A nanobody against a Nonomuraea lipoprotein

The target is a lipoprotein from Nonomuraea, possibly a single domain of it.

Target sequence: MSAALVCAVTACAASGTPTLQEAAQRLDADAETLISQWHLSAVERAEDHSCLPGQVRRFVRAESDLTGDFPALLDRLQAMGYAKVADDQDLRDGDEDVSVLRDPRTRVTFELTLLSGDHPGVQVVGKTICYAID

Starting nanobody, numbered sequentially rather than by an antibody scheme: QVQLQESGGGLVQAGGSLRLSCAASGNLFFLPYLGWYRQAPGKEREFVAAIVTERNTNYADSVKGRFTISRDNAKNTVYLQMNSLKPEDTAVYYCASKTQGYWGQGTQVTVSS

Computed backbone of the complex, before any changes:
Amino acid sequence: MSAALVCAVTACAASGTPTLQEAAQRLDADAETLISQWHLSAVERAEDHSCLPGQVRRFVRAESDLTGDFPALLDRLQAMGYAKVADDQDLRDGDEDVSVLRDPRTRVTFELTLLSGDHPGVQVVGKTICYAID
Amino acid sequence: QVQLQESGGGLVQAGGSLRLSCAASGNLFFLPYLGWYRQAPGKEREFVAAIVTERNTNYADSVKGRFTISRDNAKNTVYLQMNSLKPEDTAVYYCASKTQGYWGQGTQVTVSS
Repeated sequence: MSAALVCAVTACAASGTPTLQEAAQRLDADAETLISQWHLSAVERAEDHSCLPGQVRRFVRAESDLTGDFPALLDRLQAMGYAKVADDQDLRDGDEDVSVLRDPRTRVTFELTLLSGDHPGVQVVGKTICYAID
Repeated sequence: QVQLQESGGGLVQAGGSLRLSCAASGNLFFLPYLGWYRQAPGKEREFVAAIVTERNTNYADSVKGRFTISRDNAKNTVYLQMNSLKPEDTAVYYCASKTQGYWGQGTQVTVSS
């Protein structure tokens, strides 16, 4: 009677709950698609430890210098399977140019912000939810 | 679980200046859109100013040229410099990351004539 380690691999795949590595792979792949297709700049990748103690999330930030990229980036994310969450377009608070999109399976989130003022463009922020490090 | 704490409010005469501070308990680098909002008695909360980077700012028309938002990531703090204050600027001022739903408790600004 030989109990193999097959169950550990199969159990991880069968859970349907993504790990940090799976969510980060989705985030990194989709962020890289946006970065390469729109030639985004100021690319920053980091682990965000501001979650609960013992938790971390993956964070990606990039920019476009072209405000006209906003609707195209929004459309591309929706085509990738991200869905808009609470849109504040009709708020009278001067920040209606922000869109938040989330992948329903992985919960990976992108925030698109229309930049105004002296250096107009679009900020793209992608992040996972927080996961236990262990 | 990120906490935002405002300070620097107070009583000031019209034409005076105040500087509000917003300290974050988490790394401000991961709060990419931050703003100041205000609520006067009997009014809805209204937008005042927002900052994305040190230089990408947006202001309500009523405060343009008088207020300046800035951020210092090394000090984990966002500032609102308020000059040429008017009685109509009297309100509770809130710092917020609106997209993430984090709001401070507010700081009172009162401008007397």

All structures and binding effects described here are computed, and would need testing at the bench.

The first variant, T99A in CDR3, underperforms the starting design in silico. The threonine packs against target V98 and V100 and hydrogen-bonds to E111. Alanine has less bulk and no hydroxyl, and the variant yields no reliable binding pose, which suggests that this design leans on those contacts. The starting design remains the running best.

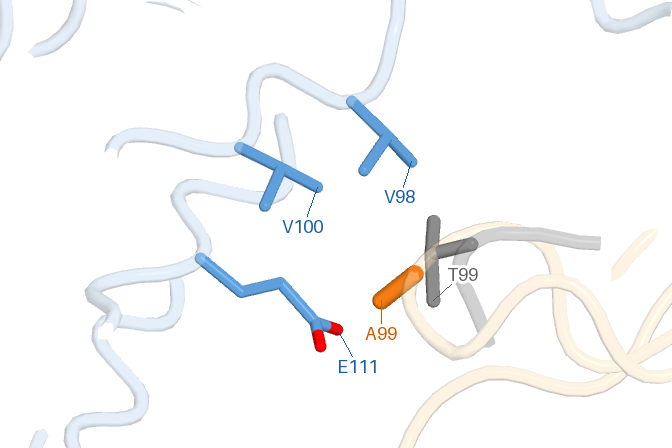
T99A near target V98, V100 and E111, with the old side chain gray, the new one orange and target residues blue. Each close-up shows one of several predicted models, with close polar atoms joined by dashes; some don't hold up in repeat predictions, and the text doesn't count them.

Together, the CDR1 mutations F30Y and Y33D are predicted to be strongly deleterious. Binder F30 lies against target A46, E47, D48 and F59, while Y33 rests on V98 and T113. The pair adds a hydroxyl to one ring and replaces the other with a carboxylate facing an acid-rich surface. The complex can no longer be modelled with confidence, and either mutation could be responsible. Both are dropped.

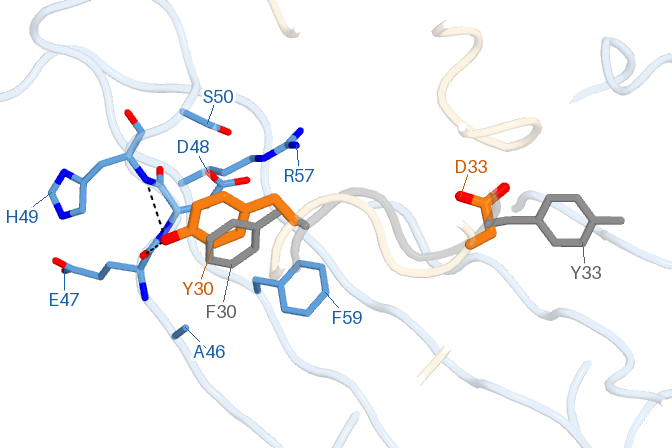
F30Y and Y33D with target A46, E47, D48 and F59.

With V52Y in CDR2, predicted binding is sharply reduced. The valine makes a compact hydrophobic contact with target L115. Tyrosine is larger and more polar, and may not fit the same space, although no dependable pose emerges to confirm this. Valine stays.

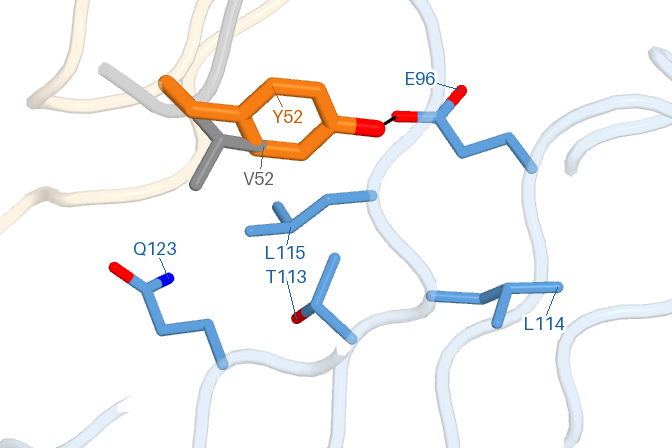
V52Y beside target T113, L115 and Q123.

P32D in CDR1 is predicted to destabilize the complex. The proline packs against target Q123 and, by its nature, restricts the loop backbone. Aspartate frees that backbone and adds a charge. Either effect might explain why the variant's placement on the target is uncertain, and the mutation is set aside.

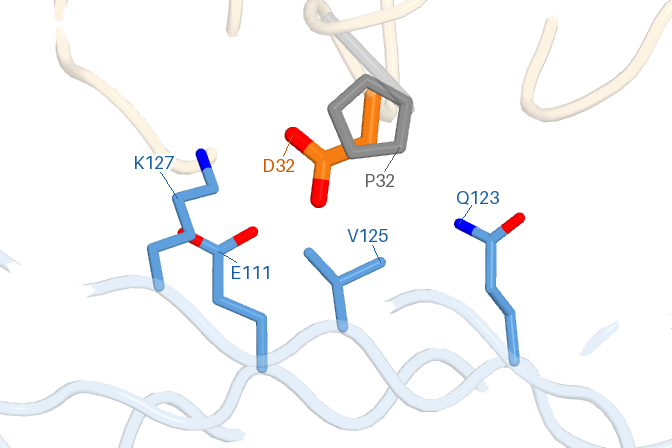
P32D among target E111, Q123, V125 and K127.

The CDR3 variant Q100D outperforms the running best in silico. Glutamine only grazes target R57, E111 and K127, whereas aspartate forms salt bridges with both R57 and K127. These two attractions apparently outweigh the like charge of nearby E111. Elsewhere, binder P32 gains packing on target F59, Y33 a hydrogen bond to D95, and R45 a salt bridge with D90. This variant becomes the running best.

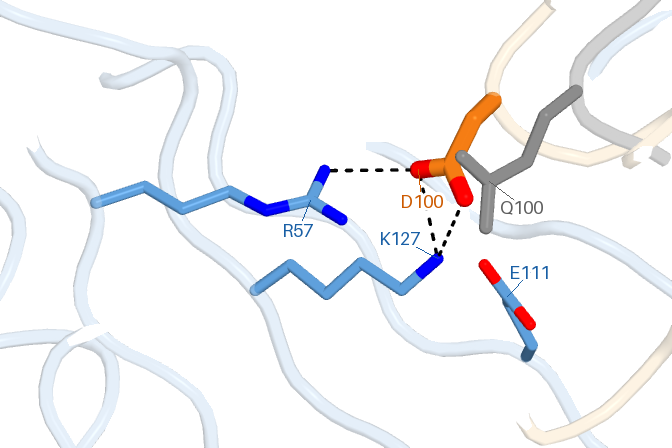
Q100D with target R57, E111 and K127.

V52T is predicted to destabilize the complex severely. In the running best, the valine packs against target T113, L115 and Q123. Threonine has nearly the same shape, with a hydroxyl in place of a methyl, yet keeps no steady contact. The nanobody shifts, and its framework residues Y37, R45 and F47 lose polar links to target D95, D90 and D93, respectively. Taken with the tyrosine result, this suggests a site that needs a side chain both small and nonpolar, so valine is retained.

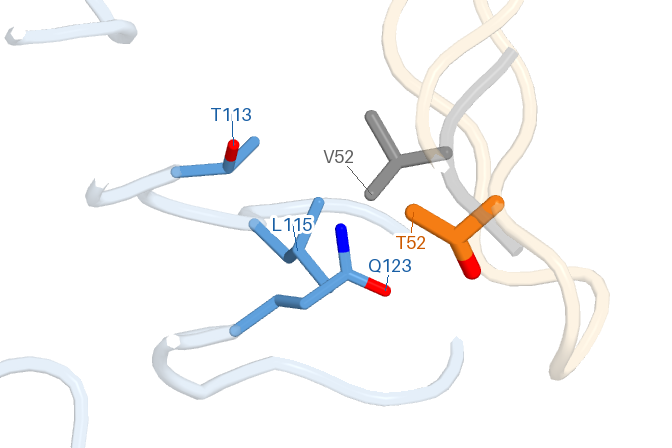
V52T beside target T113, L115 and Q123.

Predicted binding is greatly reduced when D100I and Y102S are combined in CDR3. Isoleucine cannot make the aspartate's salt bridges with target R57 and K127, and serine removes a ring that only brushes R57 and C130. No credible pose is found. The missing charge is a plausible cause, but this variant cannot separate the two mutations, and neither is kept.

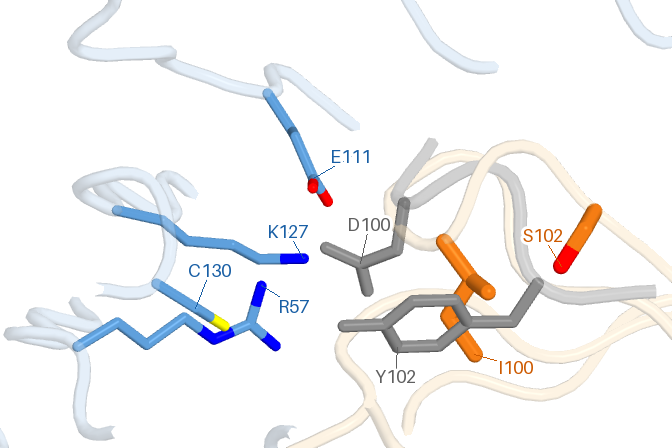
D100I and Y102S, laid onto the earlier design's pose, with target R57, E111, K127 and C130.

F29H in CDR1 leaves predicted binding essentially unchanged. Phenylalanine packs against target E44 and F59. Histidine gives up F59 but keeps the contact with E44 and adds a hydrogen bond to it. Nearby, binder P32 gains target V125 while F30 loses E47. The gains and losses seem to cancel, and the running best stands.

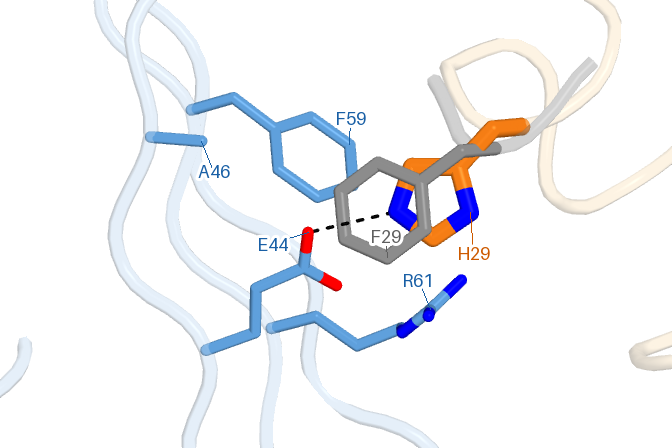
F29H near target E44, A46, F59 and R61.

At the next position along, F30R underperforms badly in silico. Arginine might seem suited to target E47 and D48, but the phenylalanine packs against these residues as part of a patch that includes A46 and F59, with basic R57 close by. A flexible, charged chain is probably a poor substitute for a flat hydrophobic ring there. The variant has no well-defined pose and is discarded.

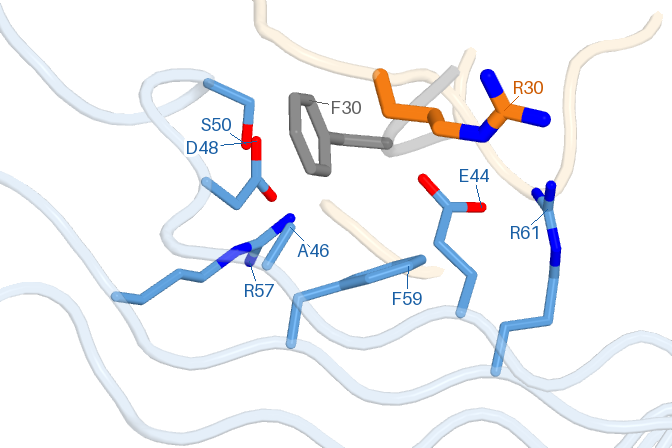
F30R with target A46, D48, R57 and F59.

F30T is predicted to be highly deleterious as well. Threonine hydrogen-bonds to target D48 and still touches D48 and F59, but it no longer reaches A46 or E47. Binder P32 loses target F59, and Y37 and F47 lose their hydrogen bonds, although F47 gains packing on D93. One new hydrogen bond does not appear to repay the ring's broad nonpolar contact, so phenylalanine stays.

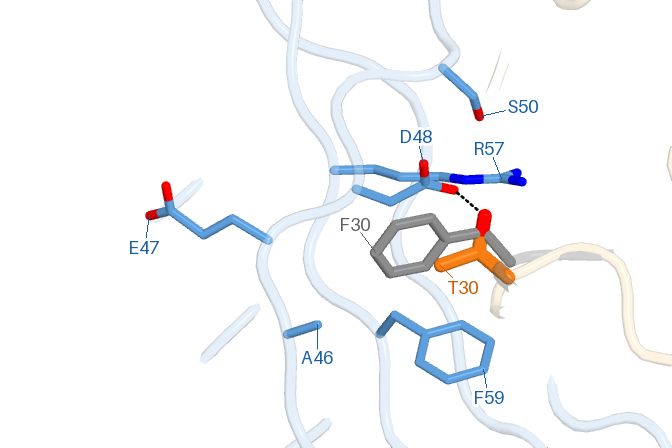
F30T with target A46, E47, D48 and F59.

Y102Q in CDR3 reduces predicted binding. The tyrosine is in only marginal contact with target R57 and C130, and glutamine has no consistent partner. Binder N27, F30 and P32 gain contacts, while Y33, R45 and N58 lose ones with target D95, D90 and D97, respectively. The local contacts do not explain the result well, and the tyrosine may act indirectly by supporting the loop. It is retained.

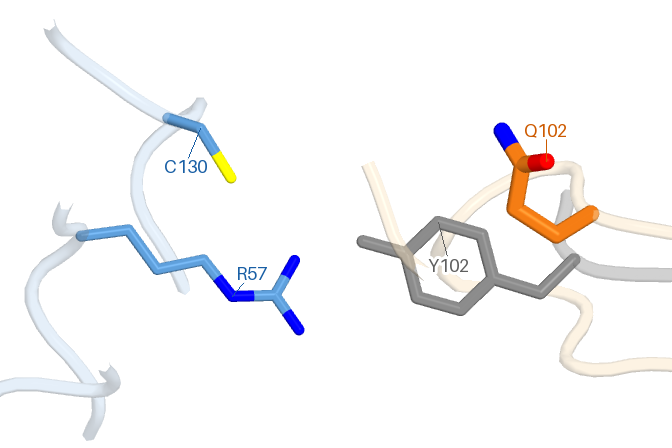
Y102Q near target R57 and C130.

Pairing F29H with Y33R in CDR1 is predicted to stabilize the complex. Histidine again hydrogen-bonds to target E44. At position 33, tyrosine hydrogen-bonds to target D95 and packs against D95, V98 and T113. Arginine instead forms salt bridges with D95 and D97, while its long chain lies along V98, E111 and T113. Binder N27 and F30 also gain hydrogen bonds through their backbones, though R45 loses its salt bridge and T99 its contact with target V100. Since F29H alone is neutral, the gain probably comes from the arginine, perhaps in concert with the histidine. Both mutations enter the running best.

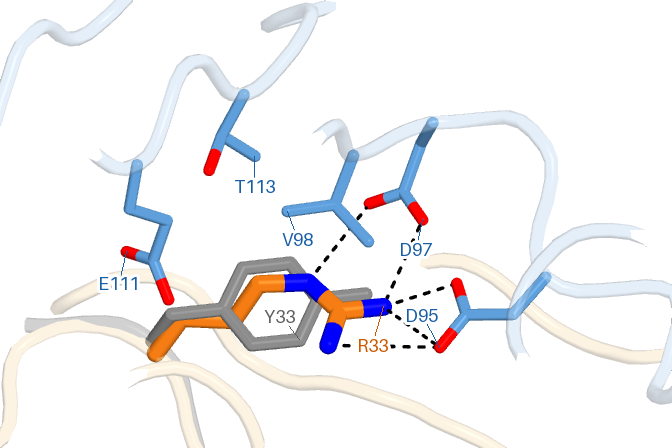
Y33R with target D95, D97, V98, E111 and T113.

N58Y in CDR2 is predicted to be neutral. Tyrosine preserves the asparagine's packing on target D97 and adds a hydrogen bond to the backbone of L114. However, binder R33 loses its contact with target T113, and V52 its contact with L115. The larger residue seems to gain at its neighbours' expense, and it is not adopted.

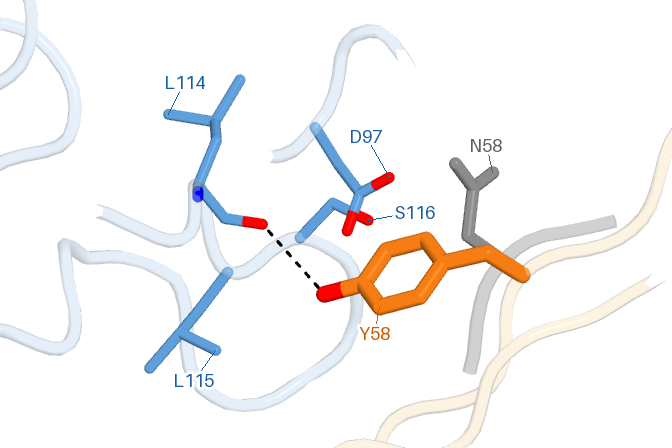
N58Y beside target D97, L114, L115 and S116.

The CDR3 variant K98R performs about as well as the running best in silico. Lysine forms salt bridges with target D90 and D93, whereas arginine pairs with D88 and D95 and packs against V98. Binder Y37 and R45 also pick up contacts with target L91. This acidic stretch appears to offer partners for either positive side chain, and lysine stays.

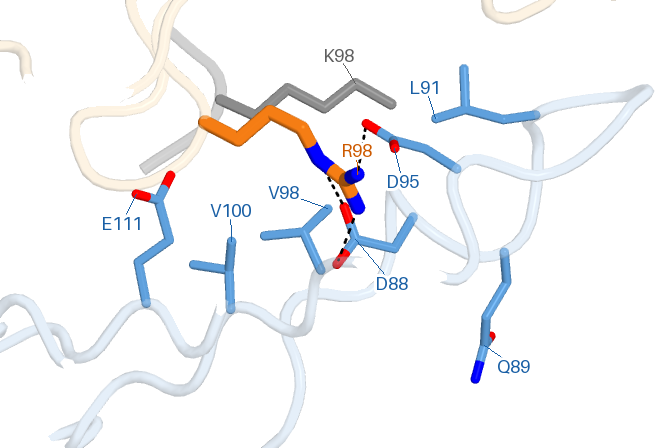
K98R with target D88, L91, D95 and V98.

When T99A is made in the current running best, predicted binding is improved. Here the threonine packs against target T109 and E111, hydrogen-bonds to E111, and reaches R102 through a backbone hydrogen bond. Alanine keeps only the packing on E111. In the framework, binder E44 gains a salt bridge with target R92 and binder R45 packs on Q89, while R33 loses its bridge to D97. The same mutation is deleterious in the starting design, so context matters. With R33 and D100 now supplying salt bridges, the threonine may be dispensable and a smaller residue may let the nanobody settle differently, though the contacts do not establish this. The mutation is kept.

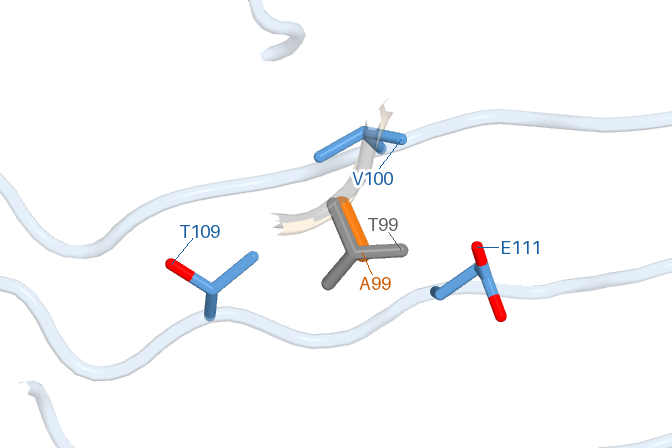
T99A near target V100, T109 and E111.

The best design overall carries F29H, Y33R, T99A and Q100D. It far outperforms the starting design in silico, and its interface is predicted with confidence.

Final sequence: QVQLQESGGGLVQAGGSLRLSCAASGNLHFLPRLGWYRQAPGKEREFVAAIVTERNTNYADSVKGRFTISRDNAKNTVYLQMNSLKPEDTAVYYCASKADGYWGQGTQVTVSS

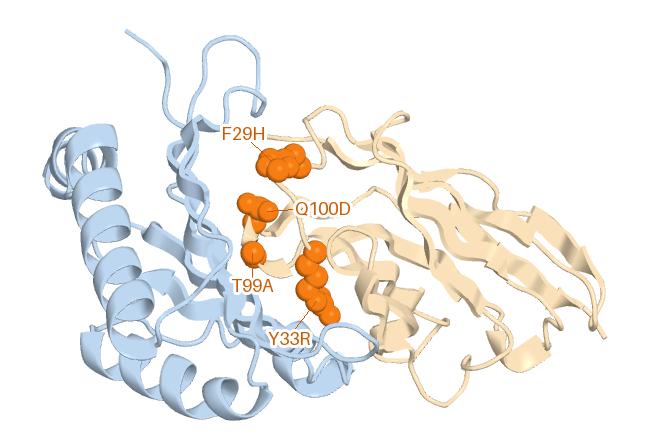
The final complex, with the target pale blue, the binder pale orange and side chains that differ from the start shown as orange spheres.

For this target, the predictions favor matched charges around a few closely fitted nonpolar contacts. Positive side chains at binder positions 33 and 98 face the target's acidic stretch at D90, D93 and D95, which framework Y37 and F47 also engage. Aspartate at 100 pairs with target R57 and K127. Phenylalanine at 30 covers target A46, D48 and F59, proline at 32 rests on F59 and V125, and valine at 52 fits against L115 and Q123.

Binder position 29 accepts phenylalanine or histidine, 58 asparagine or tyrosine, and 98 lysine or arginine. Alanine at 99 is favored only alongside the other retained mutations. The predictions argue against charged or small polar residues at 30, bulky or polar ones at 52, aspartate at 32, and replacing Y102 with glutamine, however little that tyrosine touches the target.